The target is the bacterial transcription regulator PadR N-terminal domain-containing protein.

Target sequence: MNTKNYFLSGVTELLILAILSKKDAYVYEIVKIINNESQDAFSLSLNTIYASTYKLENERKISEYSKRVGKKRTRVYYHIEEAGLEYLYDLMNNYRIITSKVNDILDLFTDDELNMGGHSNNE

Starting binder sequence: NESEEEIKKILKKHRYIKVRVLAVAKGKEEKYADALAEIYFAVGDVDFEKAERLLEELERKVQ

Backbone model:
């Protein structure tokens, strides 16, 4: 497992629910939004999206419905449910708190040789 | 317009095939990423005949 996939596994549900909180979406749209908005810094595979949506569906946080798109195409769309919105807000709150505190801890122990962005610090 | 009964059948089949694909993919996601993507696109497009055919092909490769 590469390090990007390690971190992505912890935020997949957060990203899916965040997208669905703004609009119902077909699975391909979810993947495209994540890849485009991250500027390809990371990407989620369709397998990961389907695994996560399956879990969220079993927990009744999202639902599926079919929608006709054009004359002969039918697509399965996802819709966020009230339980999913509650979970999203909990995930967002915890994500913001935890990432802030992790950064605080890393800043205490990271020296200039481990600086991840070529960031120059006169401290 | 699709009837409520037709919609229920579509969603049941979608879920069934999704479960099968996830089971086949477990532990092999990177090795078969392109084949899985093609199957998942067919599932999302409600092209279950294509999805099942591609899944059967993948199942044979995995064994």
């Amino acid at each position: 497992m590469n390090t990007k996939n390690y971190f992505l596994s912890g935020v997949t549900e957060l990203l899916i629910l965040a997208i669905l909180s703004k609009k119902d979406a077909y699975v391909y749209e979810i993947v495209k939004i994540i890849n485009n908005e991250s500027q390809d810094a990371f990407s989620l595979s369709l397998n990961t999206i389907y695994a996560s949506t399956y879990k969220l569906e079993n927990e009744r946080k999202i639902s599926e419905y079919s929608k006709r798109v054009g004359k002969k195409r039918t697509r399965v769309y996802y819709h966020i449910e009230e339980a999913g919105l509650e979970y999203l807000y909990d995930l967002m709150n915890n994500y913001r708190i935890i990432t802030s505190k992790v950064n605080d801890i890393l800043d205490l122990f990271t020296d200039d040789e481990l600086n991840m962005g070529g960031h120059s610090n006169n401290e | 317009n699709e009837s409520e009964e037709e919609i229920k059948k579509i969603l049941k089949k979608h879920r069934y095939i999704k479960v099968r694909v996830l089971a086949v993919a477990k532990g092999k996601e990177e090795k078969y990423a392109d084949a899985l993507a093609e199957i998942y696109f067919a599932v999302g497009d409600v092209d279950f005949e294509k999805a099942e055919r591609l899944l059967e092909e993948l199942e044979r490769k995995v064994q």

All the structures and binding effects we will discuss are predicted by computer, and none is measured at the bench.

## H14L+E29S+Y40S

We begin with three edits to the binder. H14 hydrogen-bonds to target E64 and touches V76, E29 rests against target N47, and Y40 lies across target L46, N47 and Y50, with hydrogen bonds to the latter two.

Computed binding goes down, and the mutant cannot be placed reliably on the target. Losing the broad tyrosine ring is a plausible cause, but we cannot separate the edits. The starting binder remains our parent sequence.

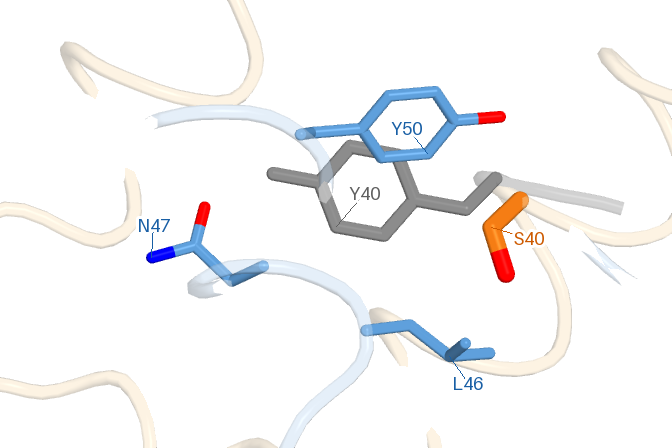
Y40S, with the old side chain in gray, the new one in orange, and target L46, N47 and Y50 in blue. Throughout, dashed lines are the polar contacts of just the one model drawn; the text counts only contacts that most of the models share.

## A37S+D45S+V46D

In the binder's second helix, A37 grazes target L46 and D45 forms a salt bridge with target R75. Just beyond, binder V46 leans on target T74 and R75.

Predicted binding is reduced, and no dependable arrangement emerges. Perhaps an aspartate one position along cannot replace both the salt bridge and the valine's packing. We keep the parent sequence.

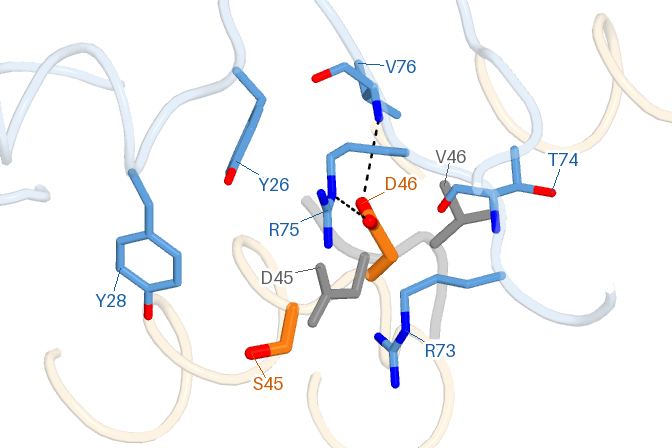
V46D and D45S among target Y26, Y28, R73, T74, R75 and V76.

## G44R

Binder G44 uses its backbone to hydrogen-bond with target Y50 and V76. What happens if we give it a long, charged side chain?

Predicted binding is essentially unchanged, although the binder sits differently. The arginine pairs with target E64, touches V76, and forms hydrogen bonds with T74 and Y78. One set of contacts seems to substitute for another, and the edit is not retained.

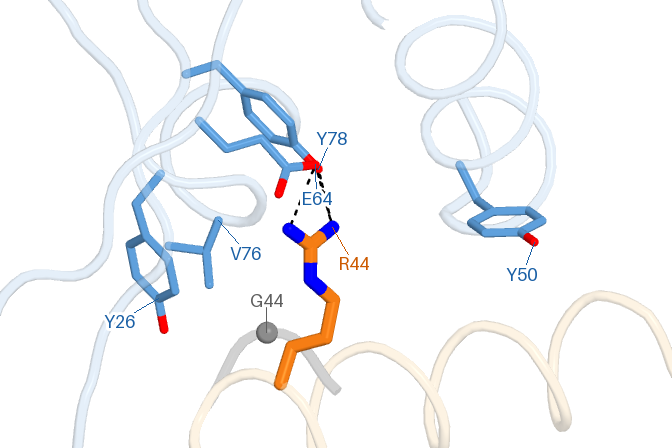
G44R with target Y26, Y50, E64, V76 and Y78.

## E2I+A37L

Both edits add hydrophobic bulk. Binder E2, near the start of the chain, hydrogen-bonds to target T74, while binder A37 only brushes target L46.

The pair is predicted to destabilize the complex, so we leave it behind. The binder's placement becomes uncertain, leaving no contacts to explain the result. Both mutants that enlarge A37 fare worse, which could mean room is limited, but neither tests that alone.

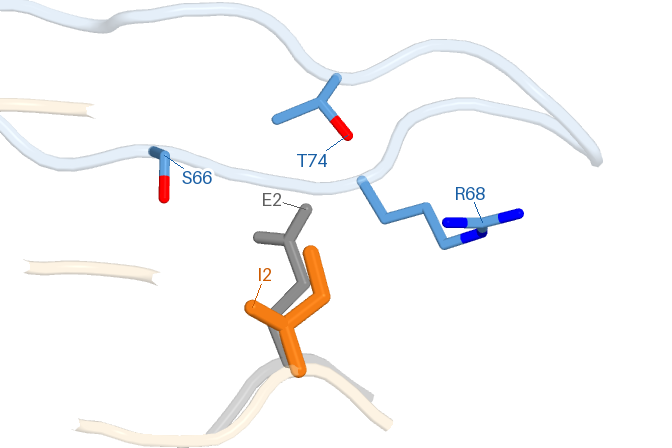
E2I near target S66, R68 and T74.

## I10S

Here serine replaces I10, a residue of the binder's first helix that scarcely reaches target S66.

The edit is expected to reduce affinity, and the parent sequence stands. No trustworthy bound structure is found. So faint a contact hardly explains the loss; the isoleucine may instead support the binder's own fold.

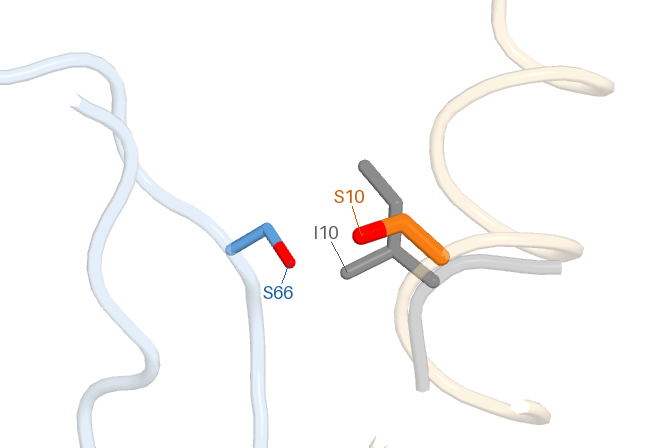
I10S beside target S66.

## Y40I

Now binder Y40 changes alone, trading its ring and hydroxyl for a branched hydrocarbon. The tyrosine covers target L46, N47 and Y50, and hydrogen-bonds to N47 and Y50.

Computed binding goes up, and this mutant becomes the parent sequence. Isoleucine nestles against target V27, L46 and Y50. Elsewhere, binder K18 gains a hydrogen bond to target T53 and binder V21 meets target Y50, while binder G44 loses its bond to Y50. Hydrophobic fit appears able to make up for the lost hydrogen bonds.

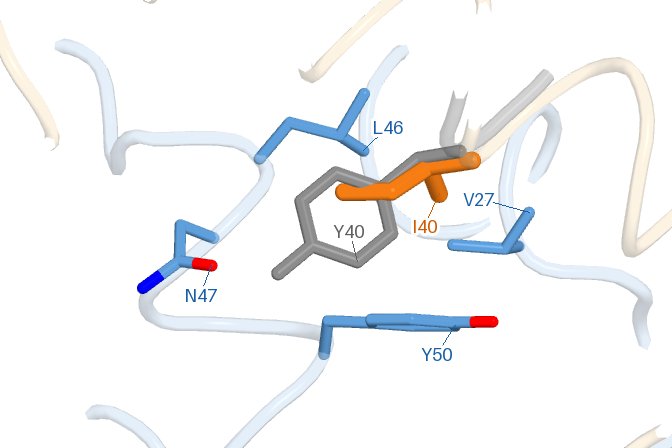
Y40I against target V27, L46, N47 and Y50.

## I7S+V19K+I40Y

In the binder's first helix, I7 lightly touches target S66 and V19 rests on target Y54. The third edit returns binder I40, which contacts target V27, L46 and Y50, to tyrosine.

Predicted binding is improved, and all three edits go forward. S7 hydrogen-bonds to target S66, K19 still touches target Y54, and Y40 recovers its bond to target N47. The contacts just gained by binder K18 and V21 disappear, while binder V43 and G44 engage target Y50. Since tyrosine fares worse than isoleucine in the previous comparison, the benefit probably involves position 7, 19 or both.

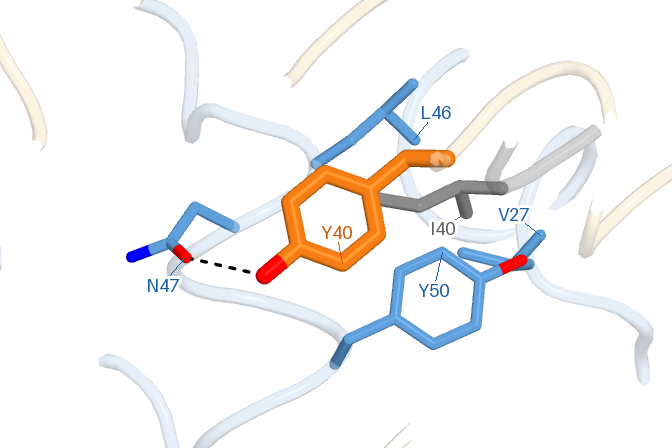
I40Y with target V27, L46, N47 and Y50.

## K19I

Binder K19 lies against the ring of target Y54, and this mutant makes it purely hydrophobic.

Computed binding goes down, so lysine stays. Isoleucine still meets Y54, but other contacts shift: binder R15 gains packing with that tyrosine, while binder F41 loses a backbone hydrogen bond to target Y28 and binder V43 leaves target Y50. Isoleucine, like the original valine, branches close to the backbone, which may suit this helix less well.

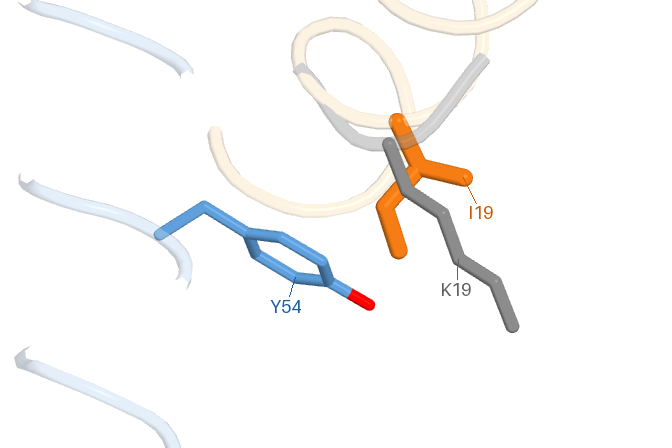
K19I next to target Y54.

## E29W+E30Q

We turn to the loop between the binder's helices, where E29 and E30 make only glancing contact with target N47 and M1, respectively.

These edits are predicted to destabilize the complex severely, and neither is kept. Tryptophan settles against N47, and glutamine finds no lasting partner. The contacts do not explain so large a drop, though added bulk and lost negative charge might disturb the loop.

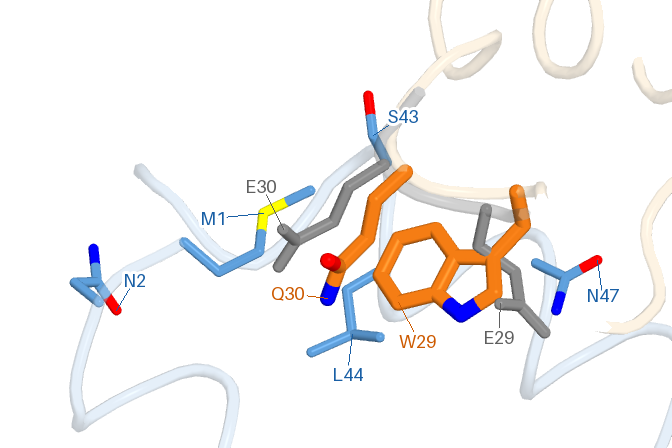
E29W and E30Q near target M1, N2, S43, L44 and N47.

## K19A+F41L

Two binder side chains shrink here: K19, on target Y54, and F41, which touches target Y28 and L46 and has a backbone hydrogen bond to Y28.

Computed binding stays about level, and we keep the parent sequence. Alanine and leucine preserve those same contacts. At least in combination, neither the lysine's charge nor the aromatic ring looks essential, and alanine's comfort in helices fits our reading of position 19.

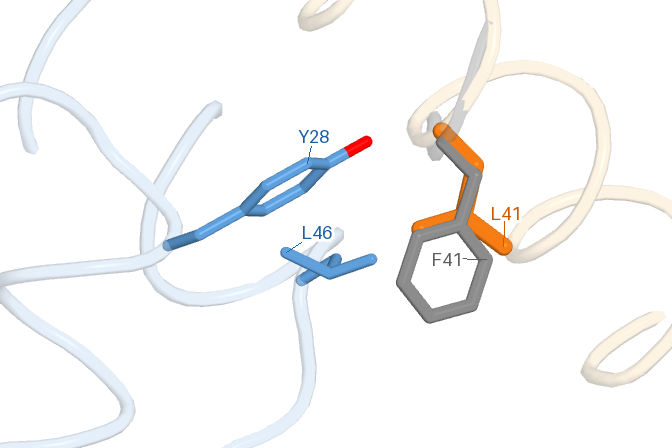
F41L alongside target Y28 and L46.

## E2M+K18L

In the current parent sequence, E2 has no stable target partner. Binder K18 lies against target Y50 and Y54, forms salt bridges with E57 and E64, and hydrogen-bonds to Y78.

The pair is expected to enhance affinity greatly, and it gives us a new parent sequence. Methionine reaches target S66 and T74, while leucine keeps both tyrosine contacts without the polar ones. Binder E6 gains a salt bridge to target R68, although binder H14 loses its bond to target E64. Leucine may avoid the cost of burying a charge beside aromatic rings, and methionine may anchor the chain's end, but we cannot divide the credit.

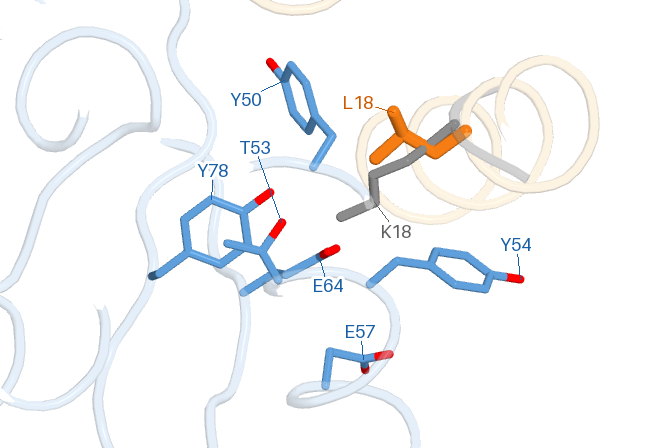
K18L amid target Y50, T53, Y54, E57, E64 and Y78.

## L22H

One helical turn along, binder L22 contacts target Y50, A51 and Y54. Histidine puts a polar ring in its place.

Predicted binding is sharply reduced, and leucine stays. Histidine touches the same residues, so the likely problem is chemistry or shape: its ring nitrogens may give up water without finding hydrogen-bond partners on this nonpolar patch.

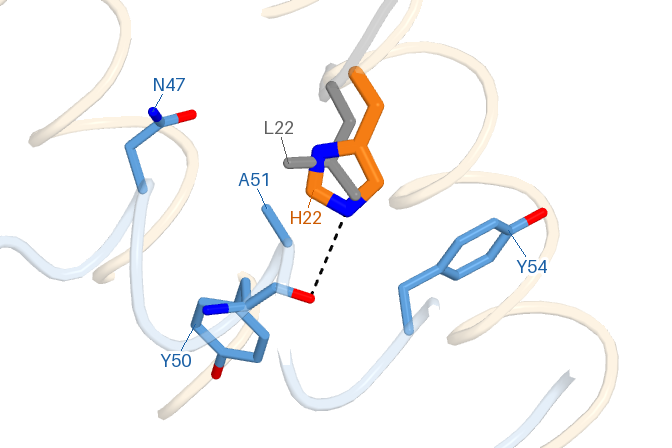
L22H facing target N47, Y50, A51 and Y54.

## L18Y

Binder L18 sits against target Y50 and Y54. How does another tyrosine fare in that company?

Computed binding goes down steeply, so we retain leucine. The new ring touches both tyrosines and hydrogen-bonds to target T53. Some contacts appear elsewhere, but binder V43 loses target Y50 and binder G44 loses its backbone bond to target R75. The larger side chain may be nudging the second helix out of position.

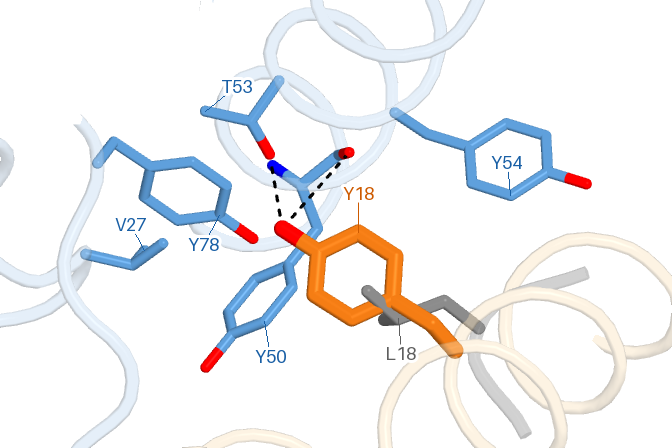
L18Y with target V27, Y50, T53, Y54 and Y78.

## H14Y

This edit enlarges the ring at binder position 14, where histidine rests on V76 in a target strand.

Expected affinity hardly moves, and the parent sequence holds. Tyrosine keeps V76, adds contact with target E64 and hydrogen-bonds to target Y78. Those gains may merely repay the cost of stripping water from polar groups.

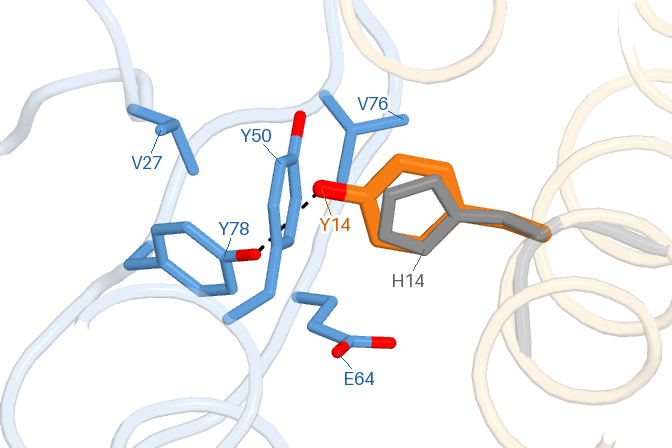
H14Y among target V27, Y50, E64, V76 and Y78.

## R15K+D45E

Both edits preserve charge. Binder R15 touches target Y54 and forms salt bridges with E57 and E64, while binder D45 pairs with target R75.

The complex is predicted to be about as stable as before, and neither edit is adopted. Lysine keeps Y54 and E57, exchanging E64 for a hydrogen bond to target N58. Glutamate keeps R75 and adds a bond to target Y28. With charge conserved, exact shape seems to matter little.

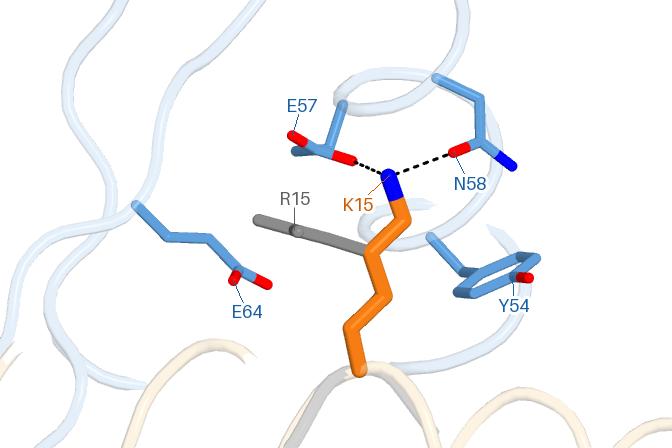
R15K near target Y54, E57, N58 and E64.

## Y40W

We return to binder Y40, spread over target L46, N47 and Y50 and hydrogen-bonded to N47, and substitute tryptophan.

Predicted binding is effectively unchanged, so tyrosine remains. Tryptophan reproduces those contacts, including the hydrogen bond. The site apparently accommodates a larger ring without rewarding it.

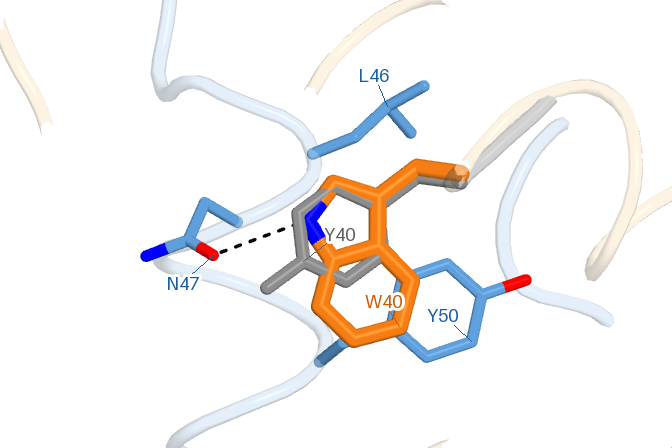
Y40W against target L46, N47 and Y50.

## N1K

The binder's first residue, N1, just skims target R68, and lysine adds a positive charge there.

Computed binding holds steady, and the edit is left out. Lysine makes equally faint contact, probably because the chain's end can keep the like charges apart.

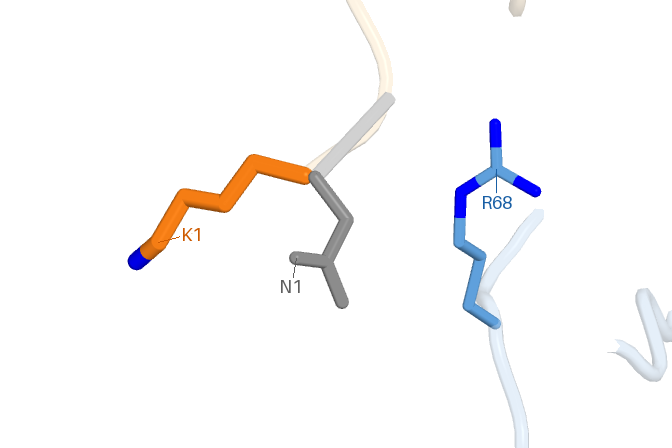
N1K beside target R68.

## What the target asks of a binder

The best design overall carries E2M+I7S+K18L+V19K. Its predicted binding is far better than that of the start, and its interface is modelled with confidence.

Final binder sequence: NMSEEESKKILKKHRYILKRVLAVAKGKEEKYADALAEIYFAVGDVDFEKAERLLEELERKVQ

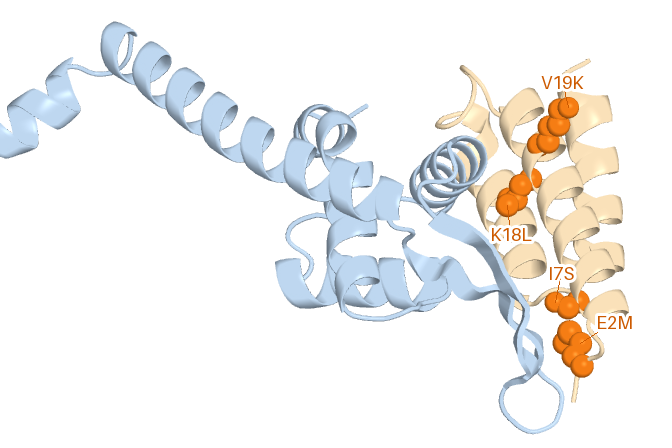
The whole final complex, with the target in pale blue, the binder in pale orange, and side chains that differ from the start as orange spheres.

The predictions favor medium-sized nonpolar side chains against target Y50 and Y54, supplied by binder L18 and L22. At binder position 40 they favor substantial hydrophobic surface against target L46 and Y50: tyrosine and tryptophan fare alike, and isoleucine does better than tyrosine in the starting background.

Around that center, the favored design matches charges, with binder R15 facing target E57 and E64, binder D45 facing target R75, and binder E6 facing target R68. Binder M2, L11, H14 and V46 cover the target's strands, and binder S7 hydrogen-bonds to target S66, though their individual contributions are not isolated.

The predictions argue against histidine at binder position 22, tyrosine at 18, isoleucine at 19, serine at 10, and the loop pair E29W+E30Q. Extra hydrogen bonds do not reliably improve computed binding, so the nonpolar fit around the target's Y50 and Y54 deserves our attention first.